# Shaping a nanobody against MutT

One aspartate gives this site its character: it lies in a target loop at the foot of a helix, with both a lysine and an aspartate of the binder close by. The target is the 8-oxo-dGTP pyrophosphatase MutT, a NUDIX enzyme from Actinomycetes, and the binder is a nanobody. All the structures and binding outcomes here are computer predictions, not measurements.

Here is the target: MTETPTDETPTELRTAVRVLPIDGDGRVLLLHGFDPARPAEPYWFTVGGGLEPGETPAEAAVRELAEEVGLAATPDRLVGPLAEATIEFWFDSVRYLQQQTYYAVRVAPDPITFAGQDAIEHASIDAYAWFSAAELAGTTDPVYPDDLADLLARAVAALA

And here is the starting nanobody: QVQLQESGGGSVQAGGSLRLSCVASGSTFRIDAMDWYRQAPGKQRELVAGILSNGKTNYGDFVKGRFTISRDNAKNTVYLQMDSLKPEDTAVYYCAAKEYFFPYGSDRYWGHGTQVTVSS

Here is the predicted structure of the unmutated complex.
Amino acid sequence: MTETPTDETPTELRTAVRVLPIDGDGRVLLLHGFDPARPAEPYWFTVGGGLEPGETPAEAAVRELAEEVGLAATPDRLVGPLAEATIEFWFDSVRYLQQQTYYAVRVAPDPITFAGQDAIEHASIDAYAWFSAAELAGTTDPVYPDDLADLLARAVAALA
Amino acid sequence: QVQLQESGGGSVQAGGSLRLSCVASGSTFRIDAMDWYRQAPGKQRELVAGILSNGKTNYGDFVKGRFTISRDNAKNTVYLQMDSLKPEDTAVYYCAAKEYFFPYGSDRYWGHGTQVTVSS
Repeated sequence: MTETPTDETPTELRTAVRVLPIDGDGRVLLLHGFDPARPAEPYWFTVGGGLEPGETPAEAAVRELAEEVGLAATPDRLVGPLAEATIEFWFDSVRYLQQQTYYAVRVAPDPITFAGQDAIEHASIDAYAWFSAAELAGTTDPVYPDDLADLLARAVAALA
Repeated sequence: QVQLQESGGGSVQAGGSLRLSCVASGSTFRIDAMDWYRQAPGKQRELVAGILSNGKTNYGDFVKGRFTISRDNAKNTVYLQMDSLKPEDTAVYYCAAKEYFFPYGSDRYWGHGTQVTVSS
């Protein structure tokens, strides 16, 4: 669904980071969730979020790993940018332009925990799983981004 | 942008109570969730409690029923009632507000913090 902005539509700029945690078998960790207002429309998506004031993208990626899934890393262990994208969307008649950058990191087989998630994440994220490229092709729920299999291939190559 | 102002911090004896407030303001935001965090010296910031706009709540394990989060949507205000306070609860308490844009992501906004000190 797309909306056409008018000349008077406010535009807001957002910056975000996405990170692909890669296990020893070349699988990527994804989160499963939904809009709490639309729980019948779940999807798989990458770890990530917006930058805090004064953060580099690599610092934000490390923070989001710890907060969302309890995984530790350091900024110097990230590979990337693997990709940069501009996403346009509308919300409440406001146009948003979101710049986002993708990183990858090899992670140790530590337990995943949701203990660091905030209230909306607890309400909207219900699972995680590790996917190979073949397994991504077989999912029934949508996977974001659409080109994740290509990003995974880039990540595995960059970490080799 | 979203502005968050905490109040209600202070010093109390162990076993005492405090009520924190956080008022959210700003002309261009929607608040989907509000959360309280705390950070003691030398420790990482940790989630205390959170509440969604629909009233659903969550709490950190260390709370163990001692704290209650509540919200007045008409005033864009969230409250943290803190009972049975322990010296271990001494920290700066931060309010955070979150605006979520499913499936595109979210923004989190922080207040400046209010000090809570619990004496043994």

Numbering runs sequentially along each chain and follows no antibody scheme. A script picks the swaps, always applying them to the running best.

## CDR3 and the target's acidic side chains

We begin with R108L. The binder's R108, in CDR3, forms salt bridges with target E52 and E67, despite lying near target R63. Computed scoring of R108L against the target places it far below the running best. No reliable pose emerges, plausibly because leucine has no charge to offer the glutamates.

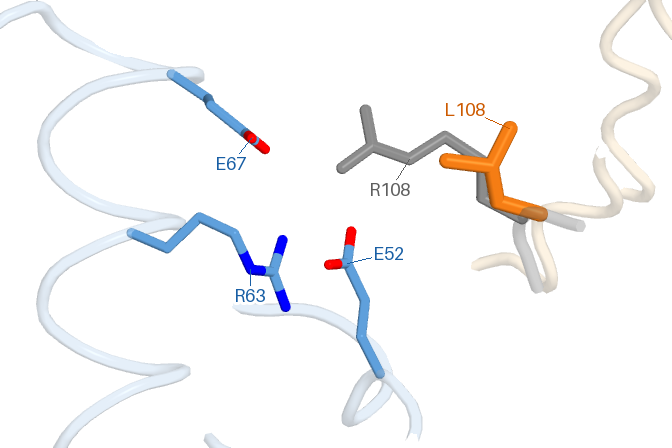
R108L beside target E52, R63 and E67, with the old side chain gray, the new one orange and target residues blue. The close-ups each come from a single predicted structure, whose polar contacts are dashed; the discussion ignores those that don't recur across predictions.

R108Y replaces the same salt-bridging arginine with an aromatic ring. The substitution sharply reduces predicted affinity, and the pose is again uncertain. Tyrosine can donate a hydrogen bond, so the two results together suggest that the positive charge matters.

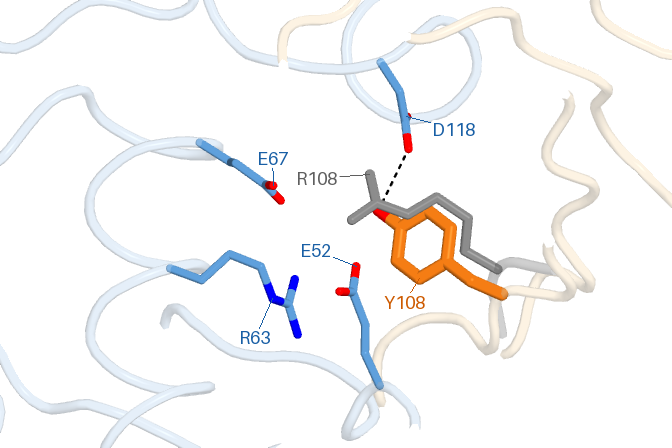
R108Y with target E52, R63, E67 and D118.

Next comes I51E/K98Y. The binder's I51, in CDR2, only grazes target A119, while its K98, in CDR3, rests against target I120 and pairs with D118 and E121. As far as modelled binding goes, the combination is highly detrimental. There is no trustworthy pose to inspect. Losing the lysine's salt bridges is a likely cause, but we cannot separate the swaps.

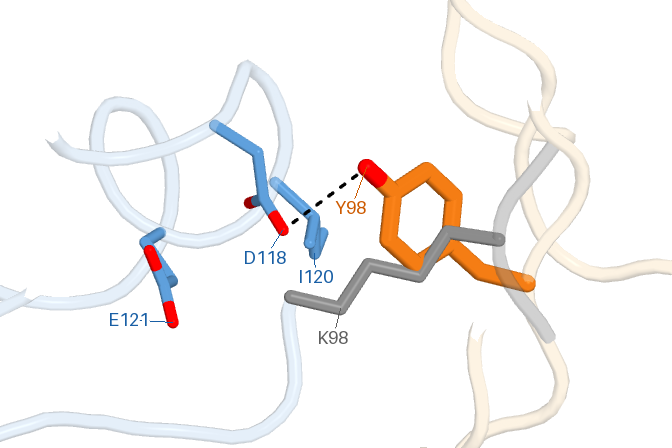
K98Y with target D118, I120 and E121.

## CDR2 and the helix at target A119

I51F changes only the isoleucine that brushes target A119. Adding it to the binder should make binding much weaker. The complex cannot be placed with confidence, and so faint a contact explains little; perhaps the ring disturbs the nanobody's own packing.

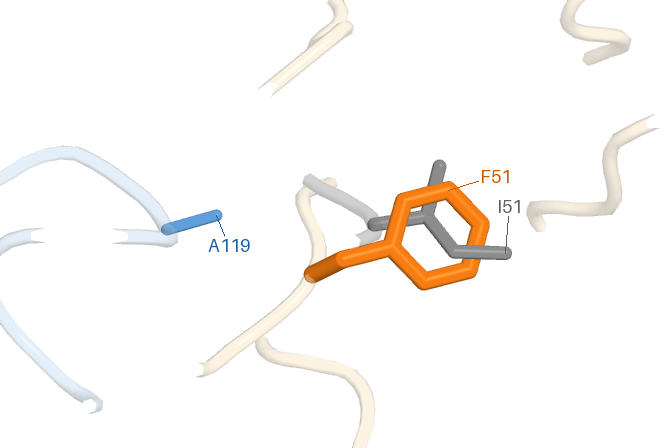
I51F, laid onto the earlier design's pose, near target A119.

Move one position along to L52I, where the leucine lies against target A119 and I120. L52I improves predicted binding and becomes the running best. Isoleucine touches the same residues, so the contacts don't explain the gain, though branching nearer the backbone may suit this spot.

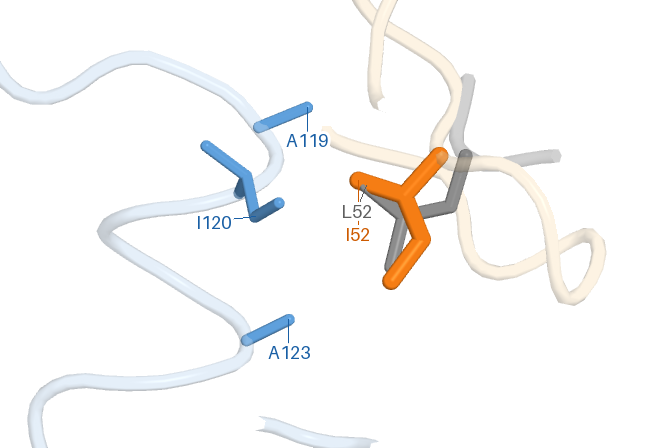
L52I with target A119, I120 and A123.

G50Q puts a side chain on a CDR2 glycine that scarcely reaches target A119. Scoring of the modelled design places it far below the running best. It finds no dependable pose, and one reading is that glutamine has no room here.

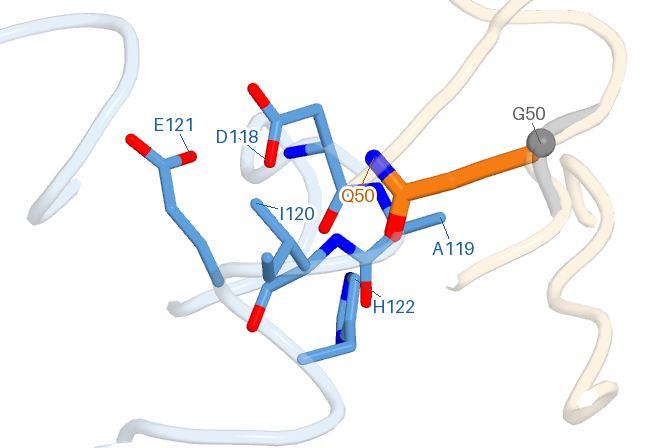
G50Q, laid onto the earlier design's pose, with target D118, A119, I120, E121 and H122.

## The middle of CDR3, and CDR1

Now consider F102E. This CDR3 phenylalanine nestles among target F34, D35, P36, Y43, I120 and S124. The substitution enhances predicted affinity, and we carry it forward. The glutamate forms a salt bridge with target R18, makes a backbone hydrogen bond to Y43 and touches F45, although target E68 is close. The binder's Y100 also gains a hydrogen bond to target S124, while its Y104 loses contact with target I87 and a hydrogen bond to R18. The new polar interactions may outweigh the lost packing.

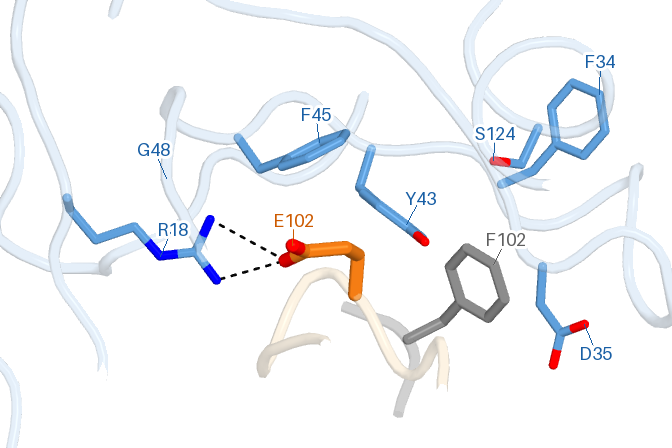
F102E with target R18, F34, D35, Y43, F45, G48 and S124.

D35E lengthens the binder's CDR1 aspartate, which hydrogen-bonds to the backbone of target A119 and sits near target D118. For predicted binding, the swap is strongly detrimental. Glutamate keeps the hydrogen bond but now presses against both residues, and the binder's W110 loses its packing against target E52. Crowding two negative charges together is the probable cost.

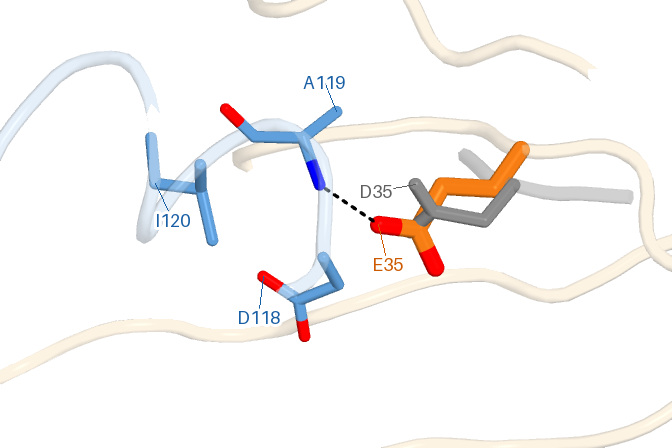
Binder swap D35E with target D118, A119 and I120.

Back in CDR3, P103W/D107Y replaces a proline lying against target Y43 and Y144 and an aspartate paired with target R14. Adding these swaps should make binding tighter, and this design becomes the running best. Tryptophan keeps the proline's contacts and adds target F45. Tyrosine lies along target R14, T15 and G50 and hydrogen-bonds to Q98. The binder's E99 takes over the salt bridge to R14, while its E102 loses the one to target R18. Fuller packing probably helps, though neither swap can claim the credit alone.

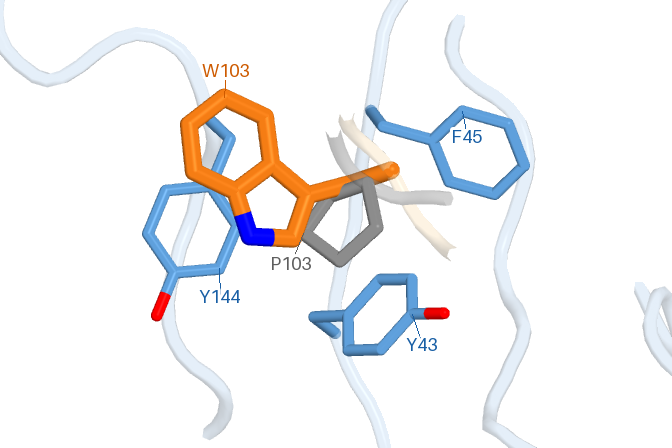
P103W with target Y43, F45 and Y144.

R30Y/Y107E changes that tyrosine, with its contacts around target R14 and Q98, and a CDR1 arginine that leans on target F91 and pairs with D92. In the prediction, the combination weakens binding. The binder's Y30 hardly reaches D92, and its E107 forms a salt bridge with R14 as its E99 loses one. That exchange seems a poor return for the contacts surrendered at both positions.

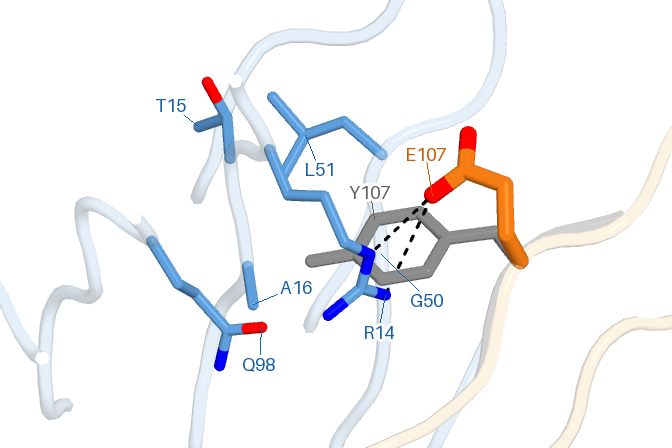
Y107E with target R14, T15, A16, G50, L51 and Q98.

S106Y/Y107V alters the same tyrosine and the serine next door, whose backbone hydrogen-bonds to that of target G50. Computed scoring puts this design far below the running best. The new Y106 makes hydrogen bonds to target R14, R63 and E64, but the link to G50 is gone, and V107 touches only R14. The new bonds apparently fail to replace the old fit, and either swap could be responsible.

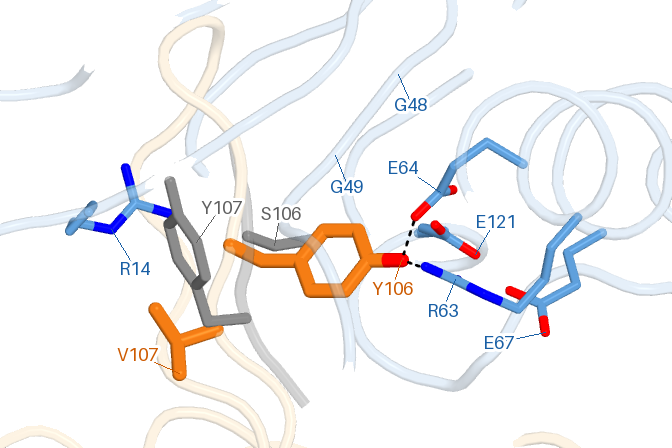
S106Y/Y107V with target R14, G48, G49, R63, E64, E67 and E121.

## Around target D118 and A119

K98E reverses the charge of the binder lysine that pairs with target D118 and E121. The substitution greatly reduces expected affinity. The nanobody adopts a different pose, with its E98 against target F89 and hydrogen-bonded to the backbone of W90. Repulsion from the acidic pair plausibly disfavors the original arrangement.

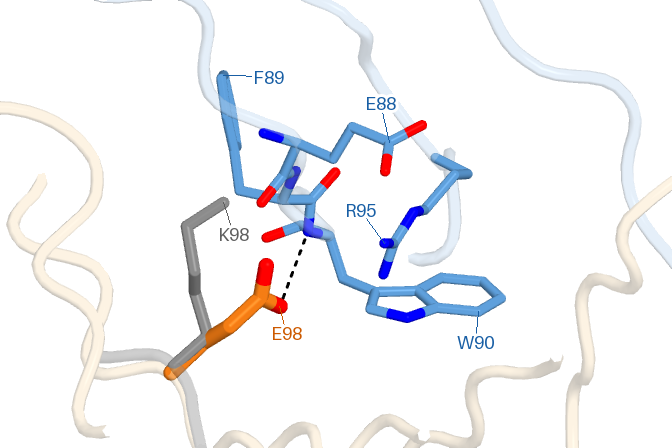
K98E, with the old binder laid onto the new pose, among target E88, F89, W90 and R95.

G50A adds just a methyl group to the binder glycine that skims target A119. As far as predicted binding goes, it is severely detrimental. As with glutamine, no convincing pose appears. This position may need glycine's small size or its backbone freedom.

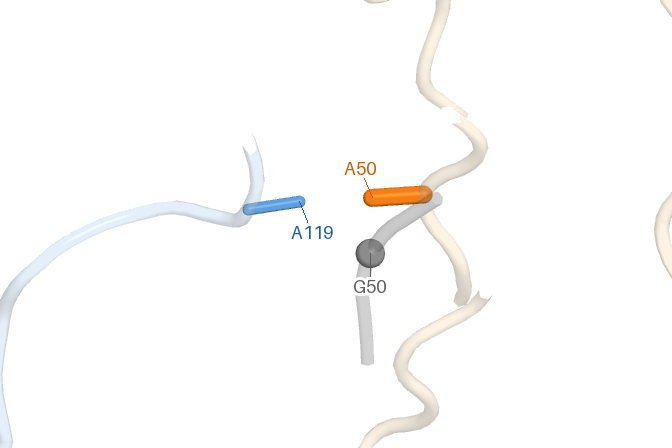
Binder swap G50A near target A119.

## Beside target F91 and R14

R30G removes the CDR1 side chain that meets target F91 and D92. This should make binding much weaker. Glycine makes only glancing contact with F91, the salt bridge disappears, and the binder's F101 also comes off F91. The arginine may therefore support neighboring contacts as well as its own.

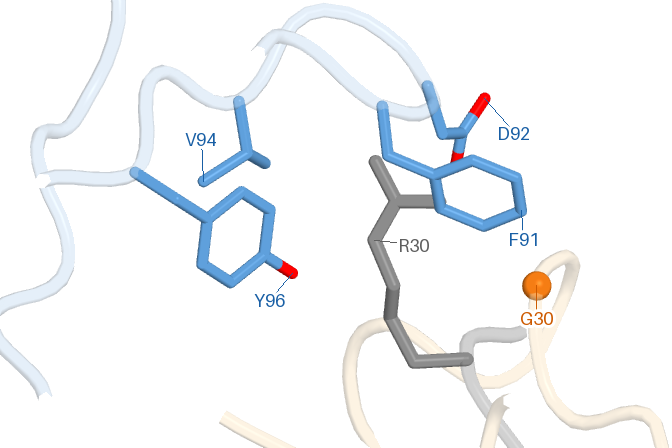
R30G with target F91, D92, V94 and Y96.

Y109W enlarges a CDR3 ring that only just meets target R14. It has essentially no effect on predicted binding, and the running best stays. Tryptophan makes no lasting target contact, which probably explains the indifference.

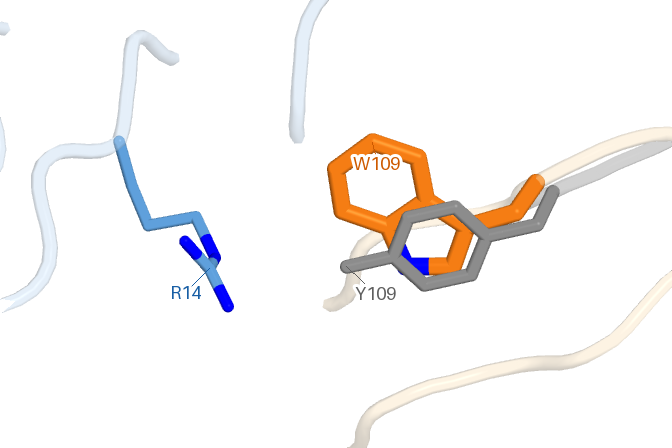
Y109W near target R14.

R30P puts proline in place of the arginine that engages target F91 and D92. Scoring of the predicted complex places it far below the running best. Proline still rests against F91 but cannot pair with D92. Every replacement tried here loses that salt bridge, which points to the charge, although proline may also strain the loop.

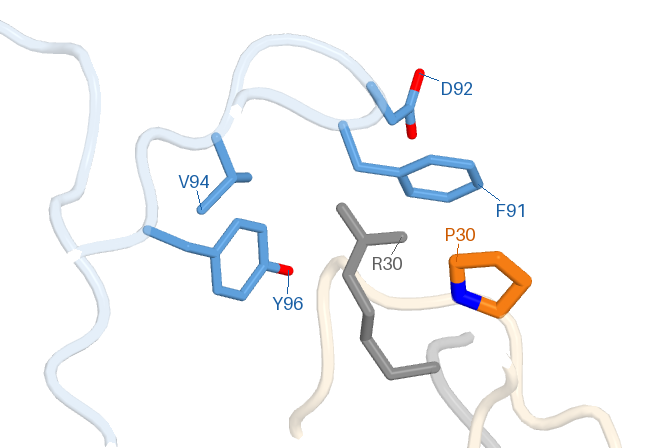
R30P with target F91, D92, V94 and Y96.

## The interface as a whole

The best design overall carries L52I/F102E/P103W/D107Y. It is predicted to bind far better than the start, with a confidently modelled interface.

Its sequence is: QVQLQESGGGSVQAGGSLRLSCVASGSTFRIDAMDWYRQAPGKQRELVAGIISNGKTNYGDFVKGRFTISRDNAKNTVYLQMDSLKPEDTAVYYCAAKEYFEWYGSYRYWGHGTQVTVSS

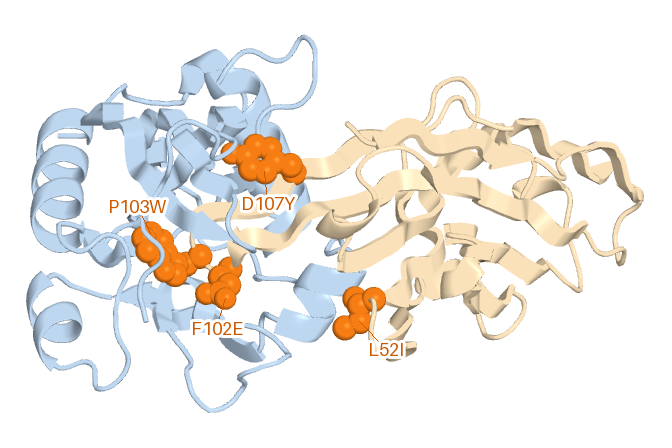
The whole final complex, with the target pale blue, the binder pale orange and side chains that differ from the start as orange spheres.

So what does this target want? The predictions favor positive binder side chains facing its acids: R30 at target D92, K98 at D118 and E121, and R108 at E52 and E67. They favor an aromatic CDR3, with F101 and Y104 against target F89 and F91. Its W103 and Y107, introduced only as a pair, cover target Y43, F45 and Y144 and the area around R14.

Glutamate is preferred to phenylalanine at binder position 102, although its salt-bridge partner shifts from target R18 to R38 in the final model. Against the helix at target A119, the predictions favor isoleucine at binder positions 51 and 52 and glycine at 50. What they disfavor in the binder is added bulk at 50 or 51, a longer acid at 35 beside target D118, and any loss of the positive charges at 30, 98 and 108.